Scientist: The target is FAD assembly factor SdhE from a Rhodospirillaceae bacterium: MPAPLDIRRRQVRFRCWHRGTREMDLLLGRFADEHLVDLTEEGLGQLEALLEAPDPQLYAWYSGREPVPATYDTFVMRLFKNFRFTPPQP

The starting nanobody, numbered sequentially along its chain, is: EVQLQASGGGLVQAGGSLRLSCAASRSISSLLLMGWYRQAPGKQRELVASILNDGYTEYPDSVKGRFAISRDNAENTVYLQMNSLKPEDTAVYYCNTVDYDGRRFWGQGTQVTVSS

Colleague: All structures and effects on binding here come from computational prediction, not laboratory measurement.

Scientist: The first variant combines Gly102Leu and Arg104Lys in CDR3. Gly102 grazes target Glu34, while Arg104 hydrogen-bonds to the Glu34 backbone and forms salt bridges with target Glu34 and Asp38. What happens?

Colleague: The modelled interface deteriorates sharply, so the starting design remains the baseline. No reliable binding pose emerges. Lysine keeps the charge but may not reproduce arginine's hydrogen bonds, or leucine may crowd the loop.

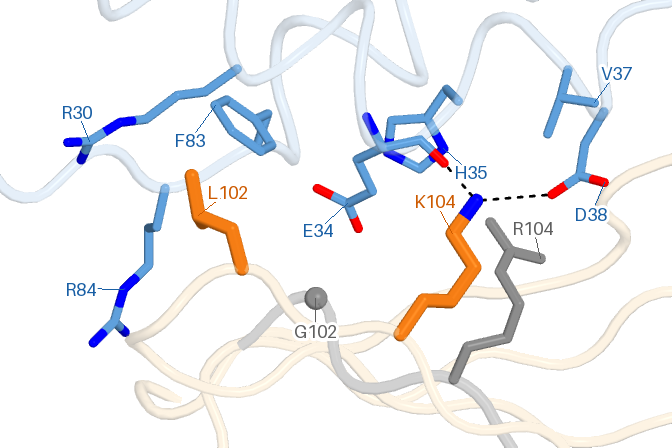
Arg104Lys and Gly102Leu near target Glu34 and Asp38, with old side chains gray, new ones orange and target residues blue. Here and below, any dashes link polar atoms that lie close in one sampled model; only those that persist from model to model count as bonds in the text.

Scientist: What about Leu33Ile in CDR1 with Tyr56Phe in CDR2? Leu33 rests against target Asp38, and Tyr56 against target Thr74, Phe75 and Arg78.

Colleague: The calculation favors this pair, which becomes the baseline. Ile33 keeps Asp38 and also reaches target Leu79, while Phe56 retains the tyrosine's partners. Binder Tyr100 gains contact with target Asn82, and the Gly102 backbone hydrogen-bonds to target Glu34. Added hydrophobic packing could explain the gain, though this variant cannot separate the replacements.

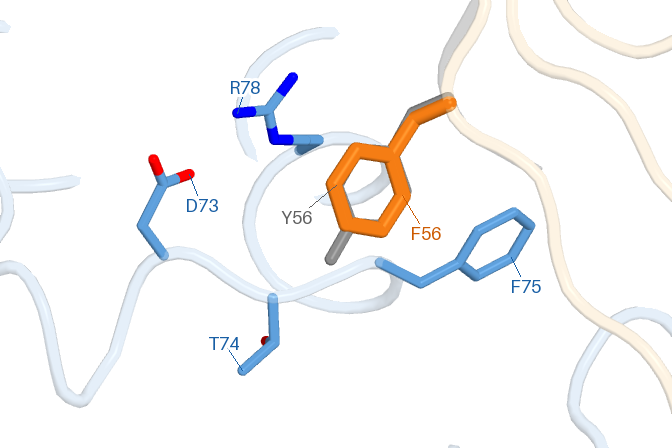
Tyr56Phe beside target Thr74, Phe75 and Arg78.

Scientist: Next come Ile33Val and, in CDR3, Asp101Ala. Ile33 contacts target Asp38 and Leu79, and Asp101 forms a salt bridge with target Arg84.

Colleague: Together they are strongly disfavored, and the baseline stands. Val33 only brushes target His35 and Leu79, and Ala101 has no stable partner. Contacts gained elsewhere, including binder Val98 with His35, apparently cannot offset the thinner packing and missing salt bridge.

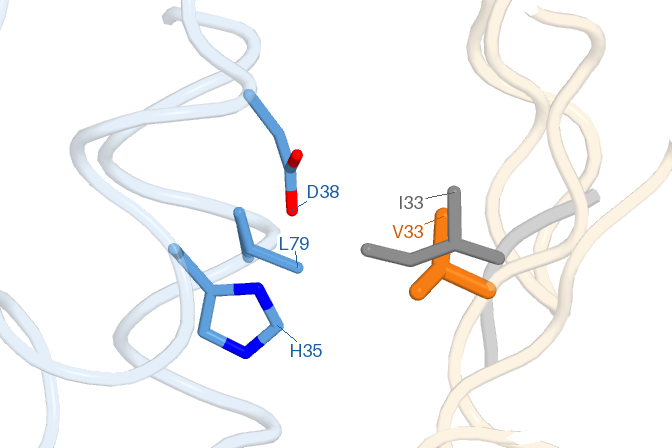
Ile33Val with target His35, Asp38 and Leu79.

Scientist: In CDR2, Leu52 lies against target Phe75 and Arg78, and Tyr59 lightly touches target Thr40. How do Leu52Pro and Tyr59Lys fare?

Colleague: The modelled interface deteriorates greatly, and neither is kept. The nanobody has no dependable pose. Proline could both remove packing and distort the backbone, but the lysine may contribute too.

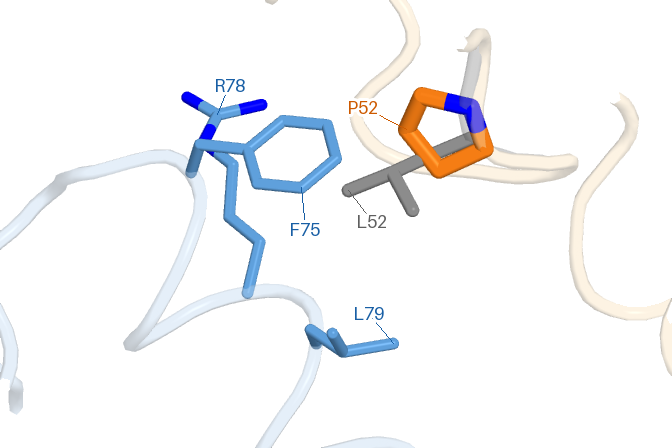
Leu52Pro overlaid on the baseline pose, with target Phe75, Arg78 and Leu79.

Scientist: And Asp54Ala alone? That CDR2 aspartate makes a salt bridge with target Arg78.

Colleague: It is heavily disfavored by the calculation, so Asp54 stays. The prediction cannot place the binder with confidence. Alanine has no carboxylate to pair with arginine, which suggests that this salt bridge helps anchor the loop.

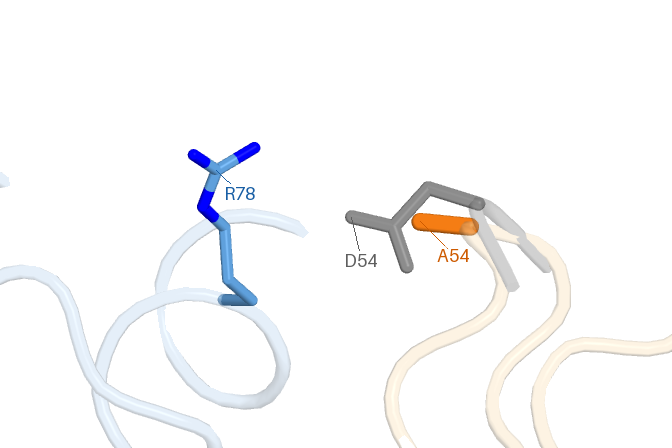
Asp54Ala next to target Arg78.

Scientist: What does Leu52His do by itself, where leucine meets target Phe75 and Arg78?

Colleague: It brings a large deterioration in the modelled interface and is dropped. Again there is no trustworthy pose. A flat, polar imidazole probably fits poorly where leucine covers a phenyl ring and the hydrocarbon stretch of arginine.

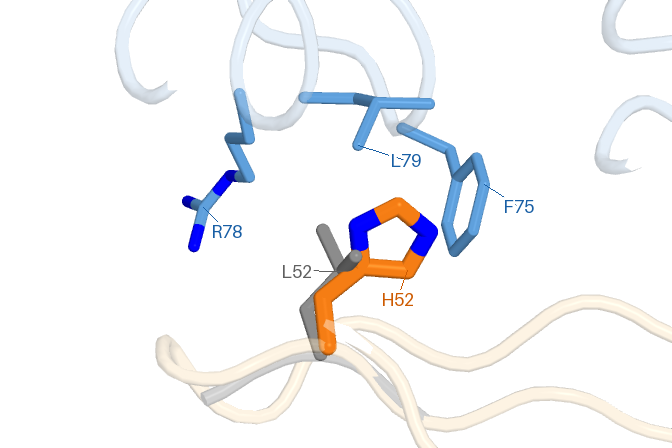
Leu52His superimposed on the baseline pose, beside target Phe75, Arg78 and Leu79.

Scientist: Now Glu58Gln, in CDR2. Glu58 hydrogen-bonds to target Thr40, presses against Thr40 and Phe75, and sits near target Glu42.

Colleague: The modelled interface improves greatly, making this the new baseline. Gln58 keeps those Thr40 and Phe75 contacts, adds packing with target Leu39, and hydrogen-bonds to the backbone of target Asp38 and Thr40. The neutral amide probably relieves repulsion from Glu42, and unlike a carboxylate it can donate hydrogen bonds. That seems to outweigh losing binder Ser50's contact with Phe75 and Gly102's bond to target Glu34.

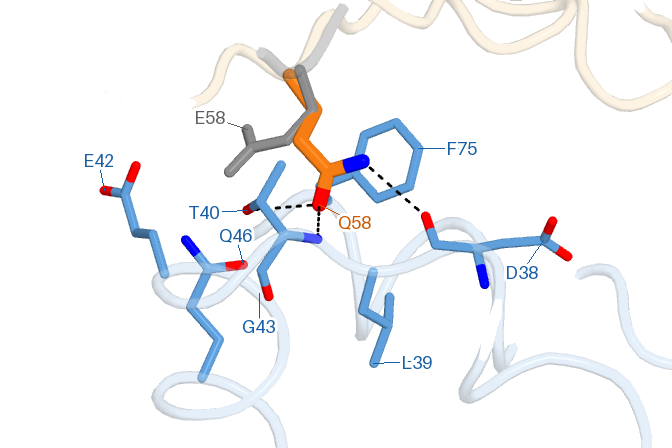
Glu58Gln among target Asp38, Leu39, Thr40, Glu42 and Phe75.

Scientist: Suppose Ile33Val is paired with Tyr100Lys in CDR3. Ile33 touches target Asp38 and Leu79, and Tyr100 leans on target Asn82 and Arg84.

Colleague: The calculation disfavors the combination, so the baseline holds. Val33 keeps only Leu79, and Lys100 trades the ring's packing for a backbone hydrogen bond to Arg84. Binder Leu32 loses Leu79, and Gln58 loses target Leu39 and its bond to the Asp38 backbone. Either the smaller valine or a positive charge near Arg84 could be responsible.

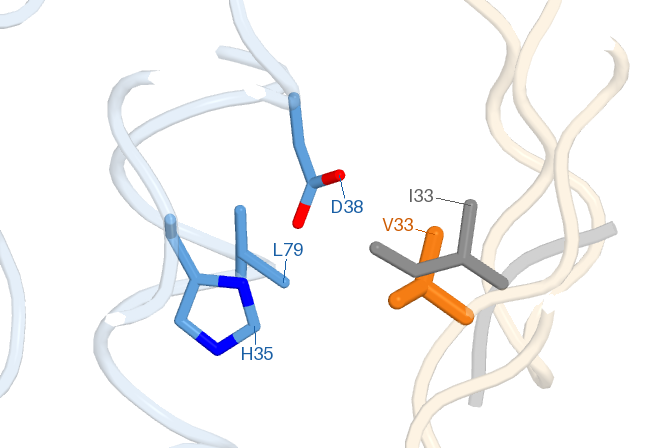
Ile33Val alongside target His35, Asp38 and Leu79.

Scientist: How about Leu52Ala with Gly102Ile? Leu52 now contacts target Phe75, Arg78 and Leu79, while Gly102 skims target Glu34.

Colleague: The modelled interface deteriorates severely, and both are discarded. No convincing pose is found. Alanine would leave much of leucine's space empty, and isoleucine could strain a loop that relies on glycine's flexibility, but their effects are not separable.

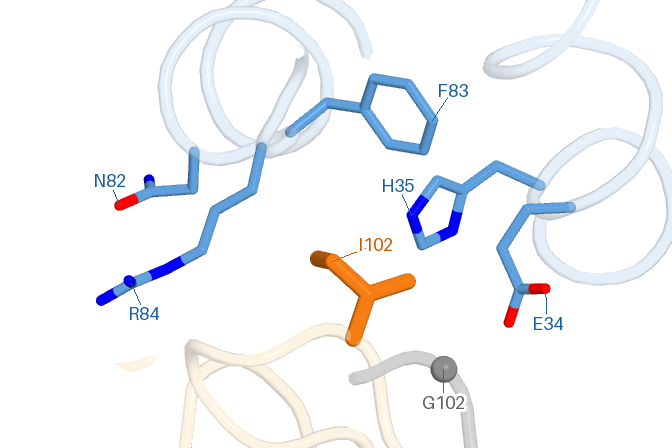
Gly102Ile near target Glu34, His35 and Arg84.

Scientist: Take Leu52Val alone, at that same patch of target Phe75, Arg78 and Leu79.

Colleague: Even this conservative replacement is strongly disfavored, and Leu52 remains. Val52 touches Phe75 and Leu79 but misses Arg78, while binder Gln58 loses its links to target Asp38 and Leu39. Hydrophobicity alone seems insufficient; leucine's length and shape probably matter too.

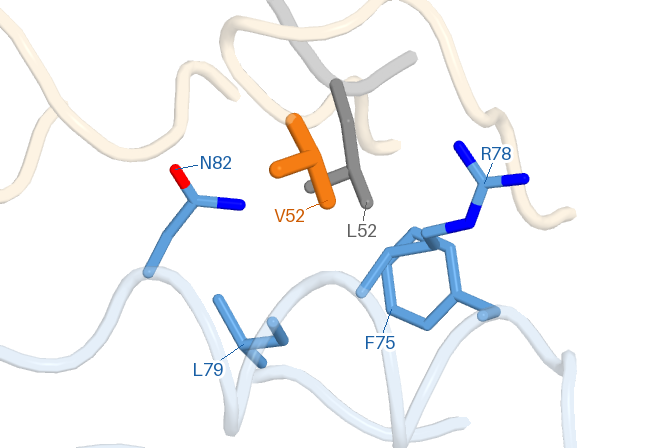
Leu52Val with target Phe75, Arg78 and Leu79.

Scientist: What of Thr57Met in CDR2 and Val98Asn in CDR3? Thr57 has only a glancing contact with target Phe75, as Val98 does with target His35 and Asp38.

Colleague: With these the modelled interface deteriorates, leaving the baseline unchanged. Met57 still only grazes Phe75, and Asn98 hydrogen-bonds to target Glu34. However, binder Ile33 shifts from target Leu79 to Phe75, and Gln58 loses Leu39 and the Asp38 backbone bond. The new hydrogen bond apparently does not repay those disturbances.

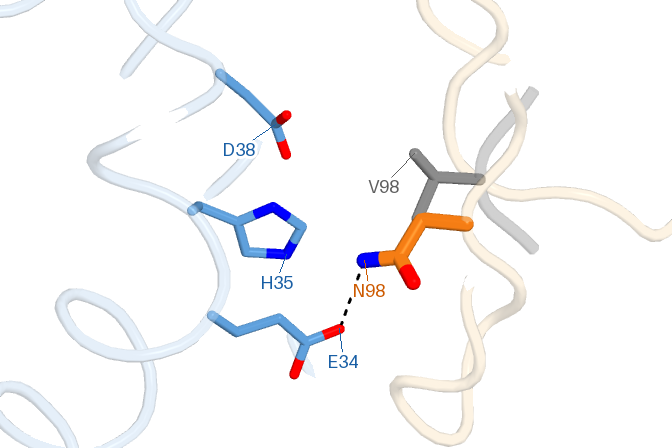
Val98Asn beside target Glu34, His35 and Asp38.

Scientist: Phe56Tyr restores the original residue. Phe56 currently sits against target Phe75 and Arg78.

Colleague: The modelled interface is essentially unchanged, and the baseline keeps Phe56. Tyr56 holds both contacts and adds target Thr74, while binder Gly102 regains its backbone bond to target Glu34. The hydroxyl seems to matter little, which suggests that Leu33Ile supplied the earlier pair's gain, although that comparison preceded Gln58.

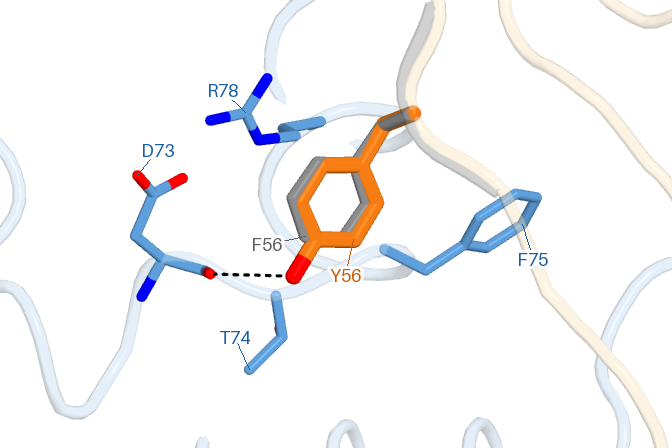
Phe56Tyr near target Thr74, Phe75 and Arg78.

Scientist: What happens with Asp54His, where aspartate pairs with target Arg78?

Colleague: The calculation disfavors it by a wide margin, so it is not adopted. His54 makes only faint contact with Arg78 and target Asn82, and binder Gln58 loses its bond to the target Asp38 backbone. A polar side chain without negative charge appears to be no substitute.

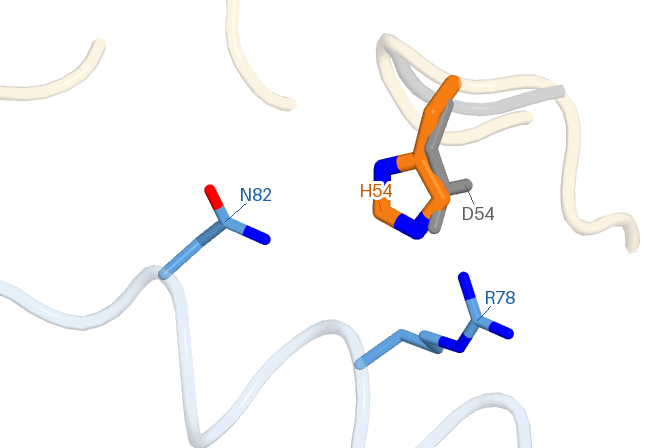
Asp54His with target Arg78 and Asn82.

Scientist: Consider Leu52Lys with Asp54Tyr. Leu52 covers target Phe75, Arg78 and Leu79, and Asp54 forms the salt bridge to Arg78.

Colleague: A steep deterioration of the modelled interface follows, and the baseline stays. The pose is too uncertain to read contacts from. Plausibly both hurt, since lysine brings positive charge toward Arg78 while tyrosine removes its acidic partner.

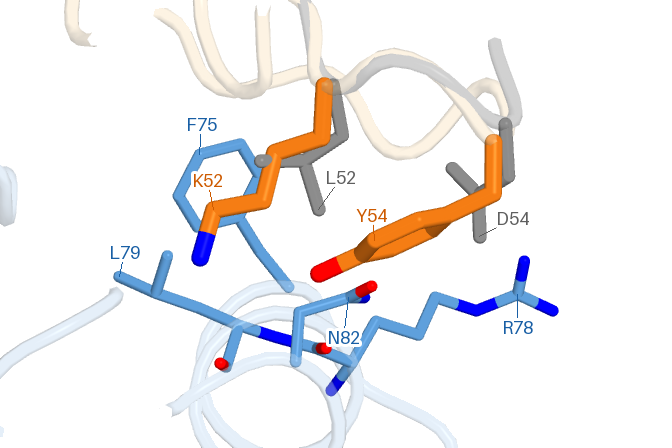
Leu52Lys and Asp54Tyr laid over the baseline pose, near target Phe75, Arg78, Leu79 and Asn82.

Scientist: And Asp54Glu, which lengthens the acid paired with target Arg78?

Colleague: It is disfavored, though less severely than alanine or histidine, and Asp54 is retained. Glu54 keeps the salt bridge and also packs against Arg78, but binder Gln58 loses target Leu39 and the Asp38 backbone bond. The extra methylene may nudge CDR2 out of position.

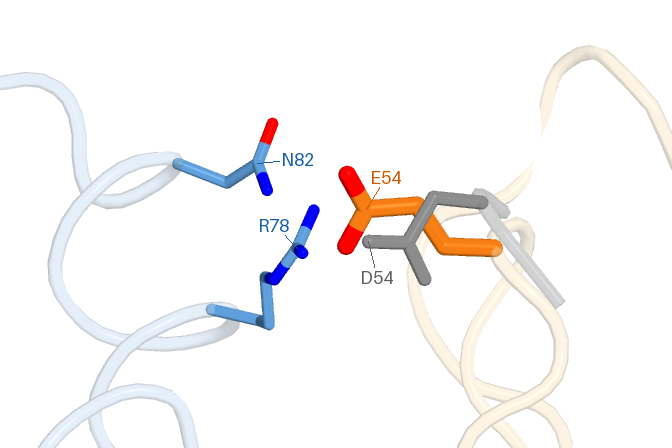
Asp54Glu beside target Arg78 and Asn82.

Scientist: How does Tyr100Trp do? The tyrosine ring rests on target Asn82 and Arg84.

Colleague: The modelled interface deteriorates, so Tyr100 stays. Trp100 touches the same residues, while binder Leu52 loses target Leu79. The larger ring might shift the binder, but the local contacts do not explain the result.

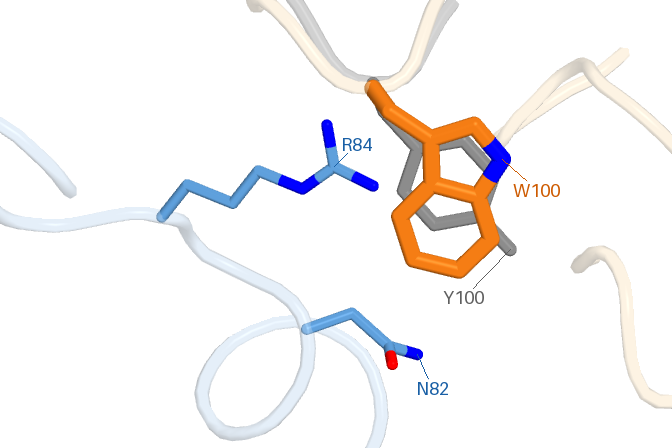
Tyr100Trp with target Asn82 and Arg84.

Scientist: What about Arg104Phe? Arg104 hydrogen-bonds to the backbone of target Glu34 and forms a salt bridge with target Asp38.

Colleague: This is strongly disfavored by the calculation and is not carried forward. Phe104 lies against target Val37 and Asp38, and binder Gly102 gains a backbone bond to Glu34. Nonpolar packing seems a poor exchange for arginine's charge and hydrogen bonding on this acidic surface.

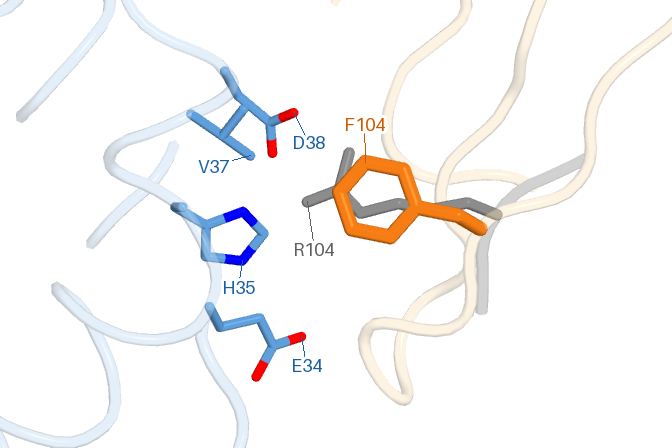
Arg104Phe among target Glu34, Val37 and Asp38.

Scientist: Which design comes out best overall?

Colleague: The one carrying Leu33Ile, Tyr56Phe and Glu58Gln. Its interface is confidently predicted and strongly favored over the starting design's.

Its sequence is: EVQLQASGGGLVQAGGSLRLSCAASRSISSLLIMGWYRQAPGKQRELVASILNDGFTQYPDSVKGRFAISRDNAENTVYLQMNSLKPEDTAVYYCNTVDYDGRRFWGQGTQVTVSS

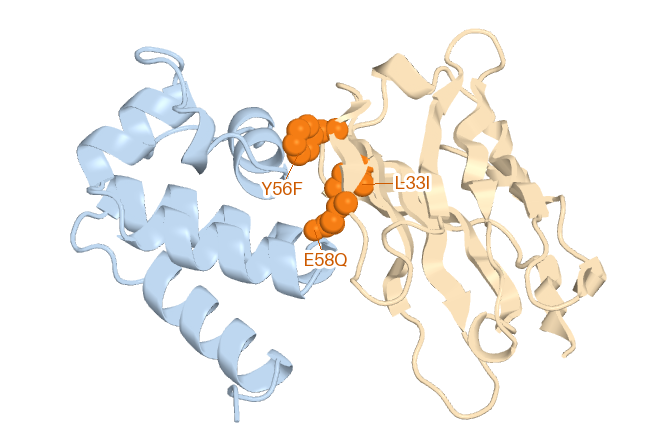
The final complex, with the target pale blue, the binder pale orange and side chains that differ from the start as orange spheres.

Scientist: So what does this target want from a binder?

Colleague: The predictions favor close-fitting hydrophobic side chains over target Phe75, Arg78 and Leu79: leucine at binder position 52, isoleucine at 33, and either phenylalanine or tyrosine at 56. They favor complementary charges, with the short Asp54 facing target Arg78 and Arg104 facing target Asp38. At binder position 58 they prefer neutral glutamine, which bonds to the target backbone at Asp38 and Thr40 without repelling Glu42. Tyrosine is the preferred residue of those tried at 100, against target Asn82 and Arg84. Binder Leu32, Pro60 and Lys64 also make contacts but are never varied.

The calculations advise against shrinking Leu52 or making it polar, neutralizing or lengthening Asp54, placing an acid at 58, enlarging Tyr100, and trading Arg104 for an aromatic ring. Valine at 33 and bulky residues at 102 are also suspect, though they appear only alongside other replacements.